The target was nucleoside 2-deoxyribosyltransferase: MDKKLIYIAHPFGGDDVNVKACEDLVRKLTTNCNNSYVFISPVLNFGHMYVDVDYIDGVNVCLDLLNACDGLLLANAWQTSRGCMAEYAFARAKGITIFSLKDFNL

The starting design was a 75-residue minibinder: MLETYKKLKEQGFSKEDIAGIFAAVQVYNLFKRVKAKGEDEKEEKELLKKFEELMEIIAKENEEAKKAVEKIVAQ

Structure prediction before any mutation:
């Protein structure tokens, strides 16, 4: 892909407030950033299934997806989420580039 | 979408293809939500344009991945 694929680490916890916050962030990223980047959100893609799947199975799928990405974007409050901490540790171990919201003028 | 992820792996798609498929589906779903609200025609058009750009990129890399996106979003 001639674009960089950026995985968004955002808190979820089965909470509609987190889903709405994540959706707002992804809409801004998708419409406001240049054409060099494509963003993928496990919260938006897998959110409803979190209640229906084993937690570790969900984490493993997300890490497999992150491994296909060029970067990890750490959203606000990511430090409060065990899932985001796992994604952070994985990215650090694999050498995946870590971005902040400031890198995308947010 | 977990079952969709497993099915795509069973069909032999690479993890890179699957990531692209989910990215395109995500943009299309955002487009639908913005369109349903009817409050921001500029954003609606931008999201649709982004979806179509992703579909072109995906198709150049793997036409079957494009077909997978089309099947998922038609549901």
């Amino acid at each position: 892909m001639d674009k960089k694929l950026i995985y968004i680490a955002h808190p979820f916890g089965g909470d509609d407030v987190n889903v709405k916050a994540c959706e707002d962030l992804v809409r801004k990223l998708t419409t406001n950033c240049n054409n060099s980047y494509v963003f993928i959100s496990p919260v938006l893609n897998f959110g409803h299934m979190y209640v229906d799947v084993d937690y570790i199975d969900g984490v493993n799928v997300c890490l497999d997806l992150l491994n296909a990405c060029d970067g990890l974007l750490l959203a606000n409050a990511w430090q409060t989420s065990r899932g985001c901490m796992a994604e952070y540790a994985f990215a650090r171990a694999k050498g995946i580039t870590i971005f902040s919201l400031k890198d995308f003028n947010l | 979408m977990l079952e969709t992820y497993k099915k795509l792996k069973e069909q032999g798609f690479s993890k890179e293809d699957i990531a692209g498929i989910f990215a395109a589906v995500q943009v299309y779903n955002l487009f639908k939500r913005v369109k349903a609200k009817g409050e921001d025609e500029k954003e609606e058009k931008e999201l649709l344009k982004k979806f179509e750009e992703l579909m072109e990129i995906i198709a150049k890399e793997n036409e079957e991945a494009k077909k997978a996106v089309e099947k998922i979003v038609a549901q």

The binder's three helices met a site formed by target helices bearing Glu23 to Thr31 and Val61 to Ala68, a strand from Val38 to Ile40, the region around Asn45, and the amino terminus. All structures and binding effects here were inferred by computation, not observed. Substituted residues always belong to the binder, and the residues they contact belong to the target. Each variant was made from, and compared with, the best design so far, called the reference.

## Variant 1: positions 26 and 57

Glutamine 26 was changed to leucine, and isoleucine 57 to glutamate. Gln26 had hydrogen-bonded to target Asn45 and the backbone of Phe39 and Ser41, while Ile57 had rested against Met1 and Lys3. With these substitutions, the binder likely ranked far below the reference. It docked differently, with Leu26 against target Ala86 and Glu57 grazing Arg82. Leucine's side chain cannot form hydrogen bonds, which may have removed an anchor, though either substitution could have contributed.

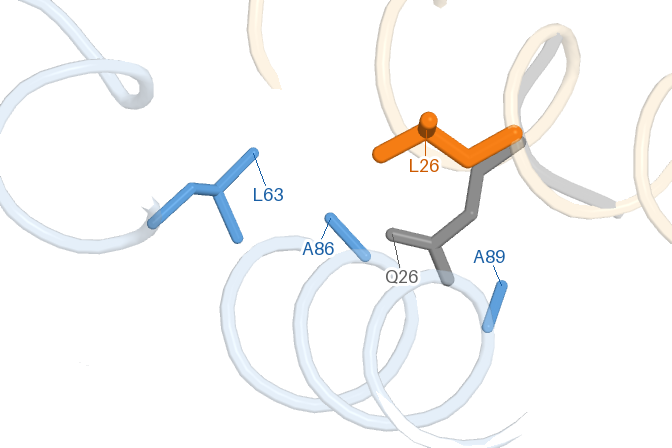
Glutamine 26 to leucine near target Leu63, Ala86 and Ala89, with the old binder laid onto the new pose (old side chain gray, new orange, target blue). Throughout, dashed lines are the polar contacts of just the one model drawn; some don't hold up in repeat predictions, and the text doesn't count them.

## Variant 2: positions 15 and 30

Lysine 15 went to threonine, and leucine 30 to isoleucine. Lys15 had touched target Ala68, and Leu30 had covered Glu23, Val26 and Arg27. With both in place, predicted binding fell. Thr15 contacted target Asp64, Leu65 and Ala68, while Ile30 lost Glu23. Removing a positive charge near Asp64 may have mattered, but the effects were not separated.

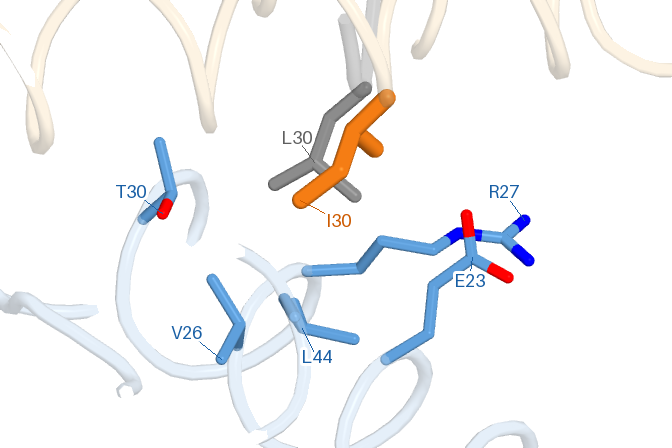
Leucine 30 to isoleucine, beside target Glu23, Val26 and Arg27.

## Variant 3: position 5

Tyrosine 5, which had lain against target Val61 and hydrogen-bonded to Asp64, was changed to arginine. Benchmarked against the reference, this variant ranked far lower for predicted binding. No reliable docking emerged. Although arginine can pair with aspartate, this partly nonpolar patch apparently suited an aromatic ring with a polar tip.

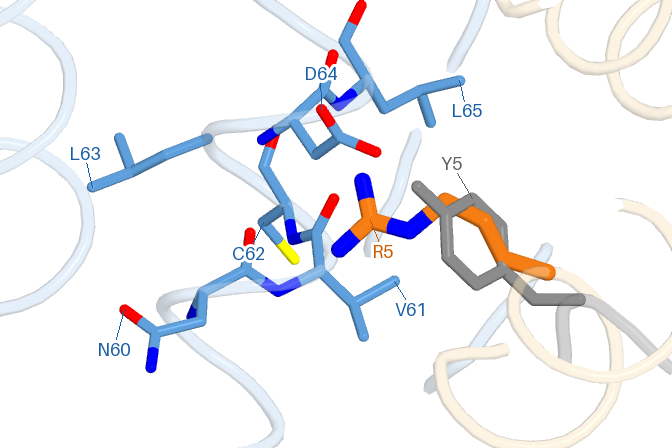
Tyrosine 5 to arginine, laid onto the earlier pose near target Val61, Asp64 and Leu65.

## Variant 4: positions 16 and 57

Glutamate 16 went to arginine, and isoleucine 57 to tyrosine. Glu16 had only brushed target Ala68, while Ile57 had contacted Met1 and Lys3. Once these substitutions were made, the binder was expected to bind better. Arg16 formed a salt bridge with target Asp70, touched Leu5 and hydrogen-bonded to the backbone of Lys3 and Ala68. Tyr57 lay against Lys3. Arginine's reach and charge plausibly helped, though tyrosine may have shared the credit. Both were carried forward.

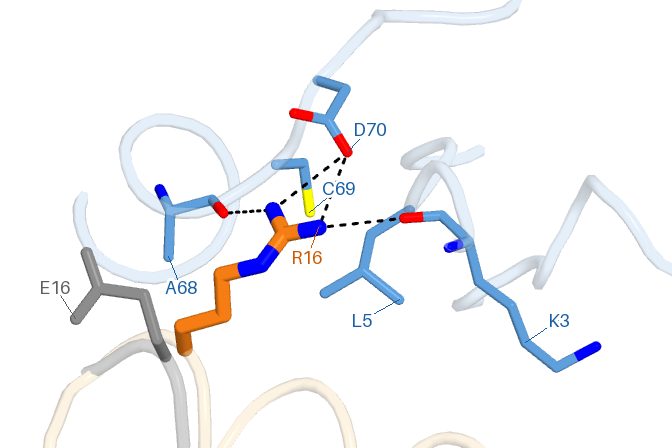
Glutamate 16 to arginine, among target Lys3, Leu5, Ala68 and Asp70.

## Variant 5: positions 30 and 46

Leucine 30, seated on target Glu23, Val26 and Arg27, went to asparagine, and glutamate 46, against Thr31, to glutamine. With this pair, the binder likely ranked far below the reference. Gln46 kept its contact, but Asn30 scarcely reached its three partners, suggesting that this stretch of target helix needed nonpolar bulk.

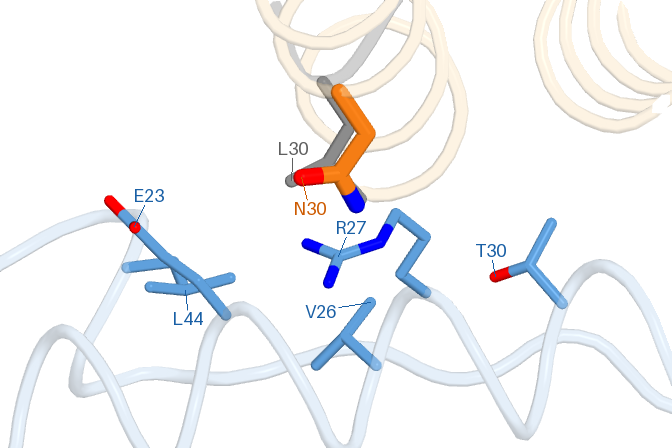
Leucine 30 to asparagine, beside target Glu23, Val26 and Arg27.

## Variant 6: positions 34 and 50

Valine 34 went to isoleucine, and lysine 50 to glutamate. Val34 had grazed target Arg27, while Lys50 had touched Thr30 and hydrogen-bonded to Asn35 and the Cys33 backbone. With both in place, predicted binding stayed about level. Ile34 packed against target Arg27, and Glu50 met Thr30 and Asn34 without lysine's hydrogen bonds. Gains and losses may have cancelled, and neither substitution was kept.

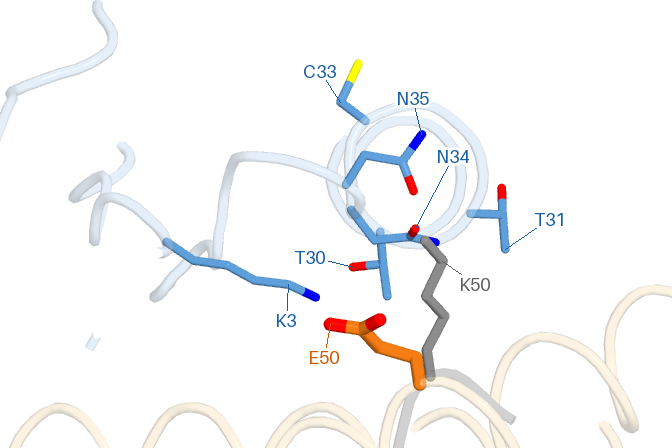
Lysine 50 to glutamate, near target Thr30, Cys33, Asn34 and Asn35.

## Variant 7: positions 9 and 16

Lysine 9 was changed to arginine, and arginine 16 to asparagine. They had formed salt bridges with target Asp64 and Asp70, respectively. Against the reference, this variant ranked lower for computed binding. Arg9 found no lasting partner, and Asn16 retained only the hydrogen bond to the target's Ala68 backbone. Losing both charge pairs was a plausible cause.

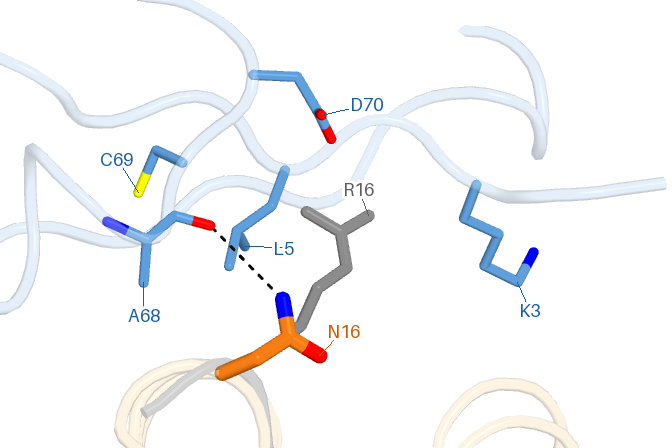
Arginine 16 to asparagine, near target Lys3, Ala68 and Asp70.

## Variant 8: position 60

Lysine 60, which had no consistent target contact, went to glutamate. After this substitution, the binder was expected to bind about equally well. Glu60 also stayed unengaged, probably explaining why reversing the charge mattered little. The reference was retained.

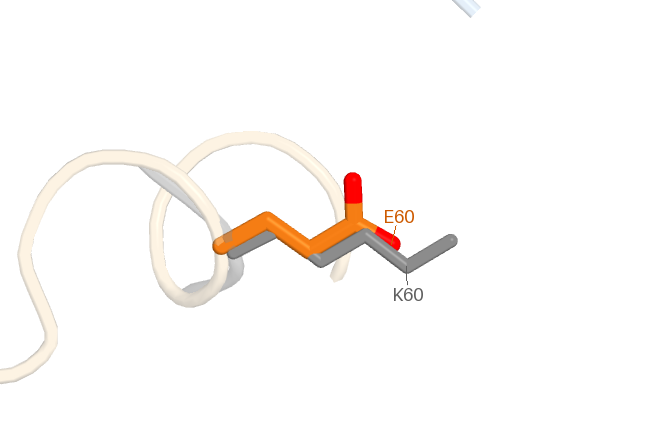
Lysine 60 to glutamate, with no target residue close enough to draw.

## Variant 9: positions 1 and 33

Methionine 1 went to tyrosine, and arginine 33 to asparagine. The methionine had rested on target Asn45 and Phe46, and Arg33 had formed a salt bridge with Glu23. With these substitutions, the binder likely ranked far below the reference. Tyr1 kept the same partners, Asn33 offered only a hydrogen bond to Glu23, and binder Tyr5 and Phe22 lost target Leu65. The missing charge pair, the disturbed packing, or both could have been responsible.

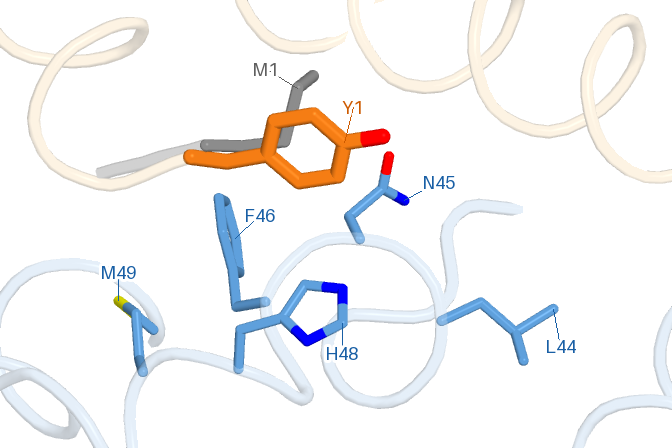
Methionine 1 to tyrosine, beside target Asn45, Phe46 and Met49.

## Variant 10: position 53

Glutamate 53, which had hydrogen-bonded to target Asn35, was changed to asparagine. With it in place, predicted binding rose. Asn53 lay against Asn35 and hydrogen-bonded to target Lys3, while binder Lys9 lost its salt bridge with Asp64. Engaging both Lys3 and Asn35 may have been the advantage. This variant became the reference.

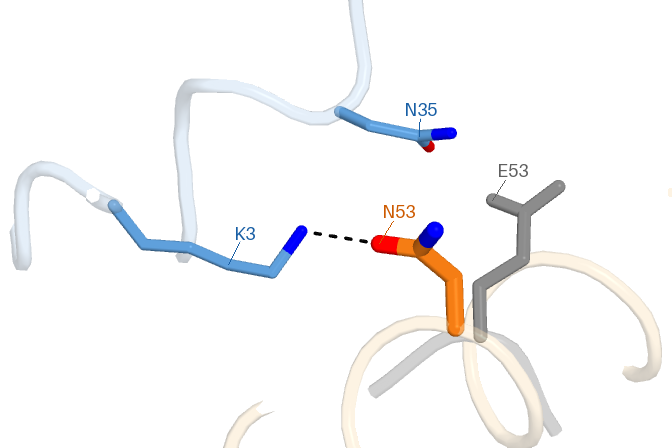
Glutamate 53 to asparagine, with target Lys3 and Asn35.

## Variant 11: positions 26 and 33

Glutamine 26 went to asparagine, and arginine 33 to histidine. Gln26 had hydrogen-bonded to target Phe39, Ser41 and Asn45, and Arg33 had paired with Glu23. Compared with the reference, this variant ranked far lower for predicted binding. Asn26 merely touched target Leu44, and His33 hardly reached Glu23. Shortening both side chains apparently released two polar attachments at once.

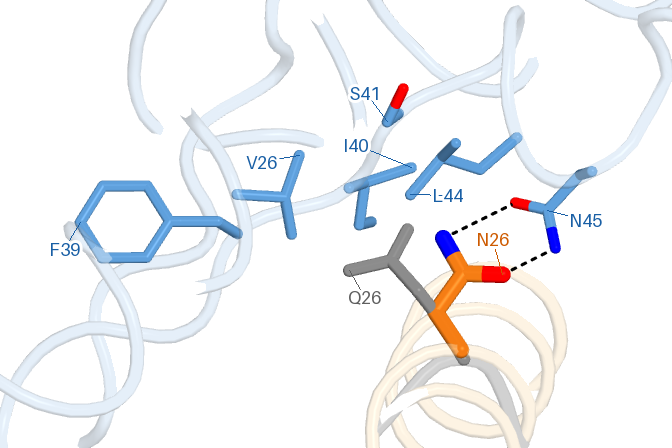
Glutamine 26 to asparagine, near target Phe39, Ser41, Leu44 and Asn45.

## Variant 12: position 26

Glutamine 26 alone was changed to asparagine. Besides its hydrogen bonds, it had packed against target Ile40 and Leu44. With this substitution made, the binder was expected to bind worse. Asn26 still bonded to target Ser41 and Asn45 but lost Phe39 and that packing, probably because it was one carbon shorter. The steeper decline in variant 11 suggested that replacing Arg33 had carried its own cost.

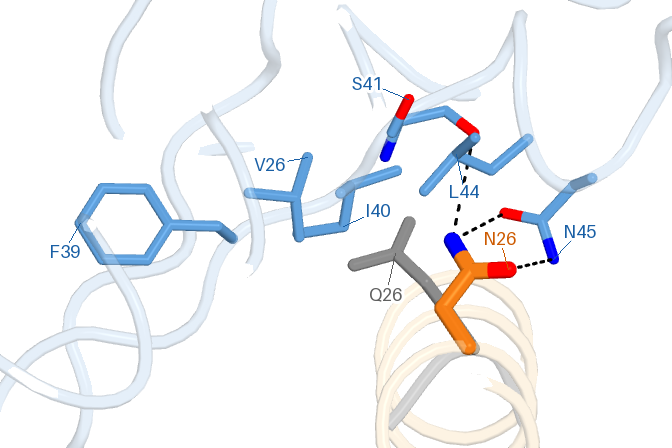
Glutamine 26 to asparagine, beside target Phe39, Ile40, Ser41 and Asn45.

## Variant 13: positions 15 and 54

Lysine 15, by now in a salt bridge with target Asp64, went to valine, and leucine 54, against Val38, to threonine. With both substitutions, the binder likely ranked below the reference. Val15 touched target Asp64, Leu65 and Ala68 but supplied no charge, and the smaller, polar Thr54 only skimmed Val38. Either loss might have explained the decline.

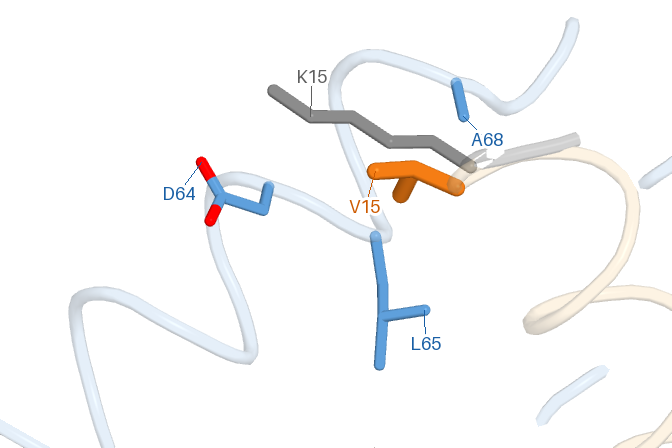
Lysine 15 to valine, with target Asp64, Leu65 and Ala68.

## Variant 14: positions 20 and 61

Glycine 20 went to phenylalanine, and glutamate 61 to glutamine. Gly20 had scarcely met target Leu5, and Glu61 had no stable partner. With both in place, modelled binding rose. Phe20 settled against target Lys3, Leu5 and Val38, while Gln61 remained unengaged. The ring plausibly filled a largely nonpolar gap, although it was not tested alone. Both were carried forward.

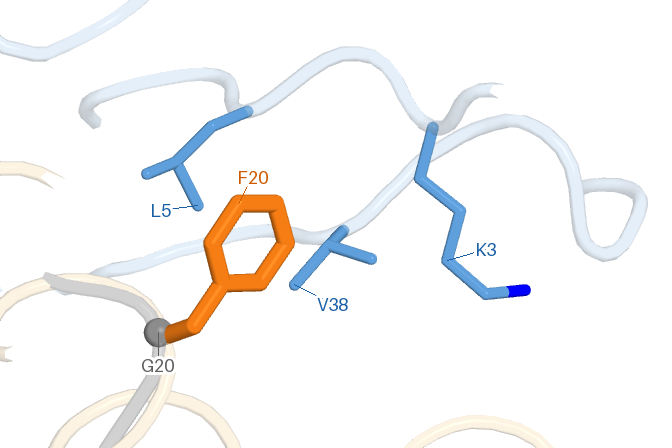
Glycine 20 to phenylalanine, among target Lys3, Leu5 and Val38.

## Variant 15: position 53

Asparagine 53, which had hydrogen-bonded to target Lys3 and touched Asn35, was returned to glutamate. Benchmarked against the reference, this variant ranked about equally for predicted binding. Glu53 now formed a salt bridge with Lys3 while keeping Asn35. Unlike the glutamate replaced in variant 10, it reached both partners, perhaps explaining the tie. The reference kept Asn53.

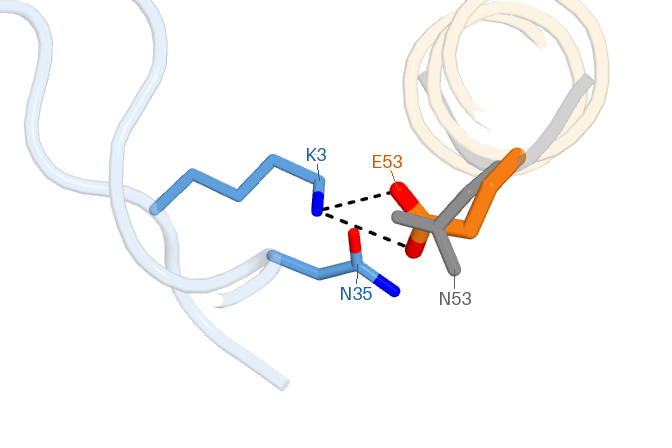
Asparagine 53 to glutamate, with target Lys3 and Asn35.

## Variant 16: positions 53 and 57

Asparagine 53 again went to glutamate, together with tyrosine 57 to leucine. Asn53 had engaged target Lys3 and Asn35, and Tyr57 had spanned Met1, Asp2 and Lys3. After these substitutions, the binder was expected to bind worse. Leu57 kept only Lys3, which binder Phe20, Glu53 and Leu54 no longer contacted. Since glutamate alone had been tolerated, losing the broad tyrosine ring was the likelier cause.

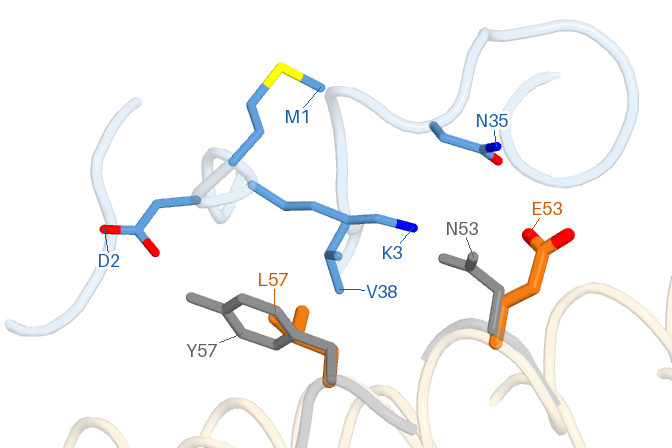
Tyrosine 57 to leucine and asparagine 53 to glutamate, near target Met1, Asp2, Lys3 and Asn35.

## Variant 17: positions 5 and 26

Tyrosine 5 and glutamine 26 were both changed to isoleucine. Tyr5 had engaged target Val61, Asp64 and Leu65, and Gln26 had hydrogen-bonded to Phe39, Ser41 and Asn45. With this pair, the binder likely ranked far below the reference. It could not be placed on the target with confidence. Isoleucine presumably could not replace either residue's hydrogen bonding.

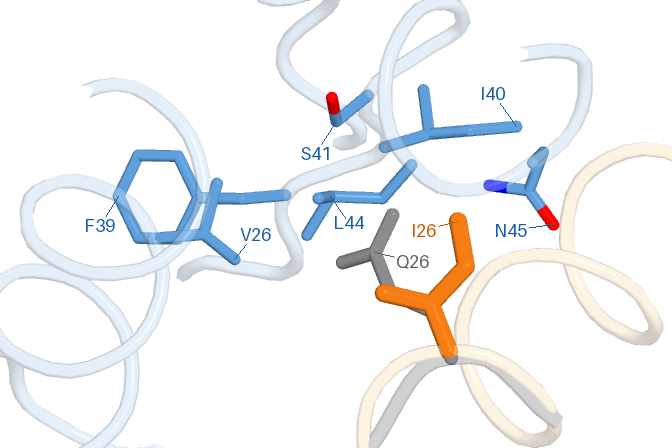
Glutamine 26 to isoleucine, laid onto the earlier pose near target Phe39, Ser41 and Asn45.

## Variant 18: positions 20 and 33

Phenylalanine 20 went to proline, and arginine 33 to glutamine. Phe20 had covered target Lys3, Leu5 and Val38, and Arg33 had paired with Glu23. With both in place, predicted binding fell sharply. Pro20 retained only Leu5, and Gln33 made little contact with Glu23. Beyond these losses, proline may have distorted the binder's second helix.

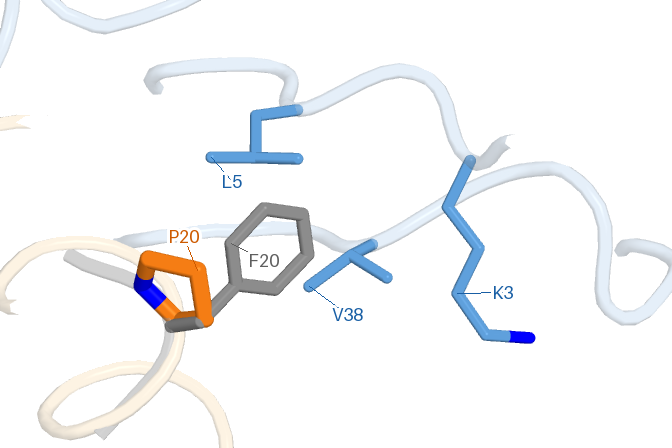
Phenylalanine 20 to proline, with target Lys3, Leu5 and Val38.

## Variant 19: positions 30 and 43

Leucine 30, against target Glu23, Val26 and Arg27, went to isoleucine, and glutamate 43, in a salt bridge with Arg27, to aspartate. Against the reference, this variant ranked about equally for computed binding. Ile30 kept all three partners, unlike in variant 2, and Asp43 preserved the salt bridge. Similar chemistry apparently sufficed, and the reference stayed unchanged.

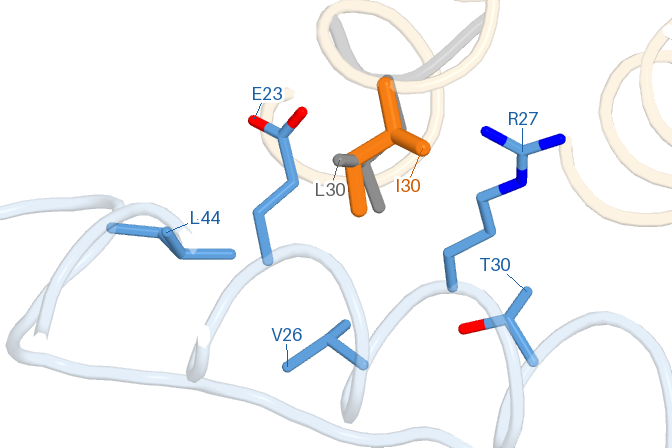
Leucine 30 to isoleucine, near target Glu23, Val26 and Arg27.

## What the target wants from a binder

The best design was variant 14, predicted to bind far better than the start: MLETYKKLKEQGFSKRDIAFIFAAVQVYNLFKRVKAKGEDEKEEKELLKKFENLMEYIAKQNEEAKKAVEKIVAQ

It carried glutamate 16 to arginine, glycine 20 to phenylalanine, glutamate 53 to asparagine, isoleucine 57 to tyrosine and glutamate 61 to glutamine.

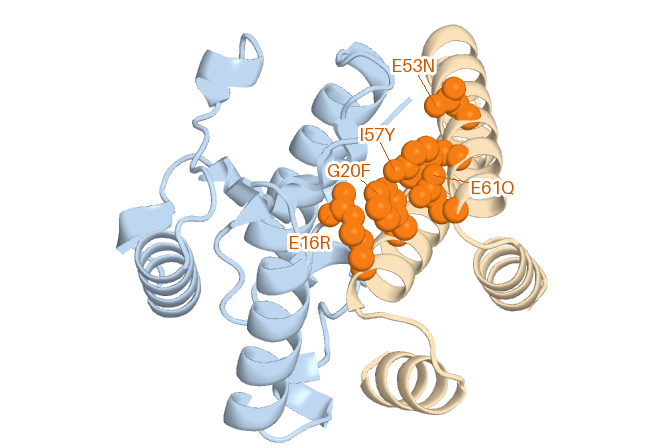
The final complex, with the target pale blue, the binder pale orange and side chains differing from the start as orange spheres.

The predictions most clearly favored keeping binder Gln26, long enough to hydrogen-bond to the target's strand backbone, and Tyr5, with its ring on target Val61 and Leu65 and a hydrogen bond to Asp64. Mostly through paired substitutions, they also favored positive side chains at binder positions 15, 16 and 33, facing target Asp64, Asp70 and Glu23, respectively. The preferred packing came from aromatic rings at 20 and 57 around target Lys3, leucine or isoleucine at 30, and leucine at 54. Position 53 accepted asparagine or glutamate when it reached both target Lys3 and Asn35, and positions 34, 43, 50 and 60 tolerated the substitutions tried.

The predictions argued against shortening Gln26 or making it nonpolar, replacing Tyr5, neutralizing those three positive charges, putting small polar residues at 30 or 54, and introducing proline at 20.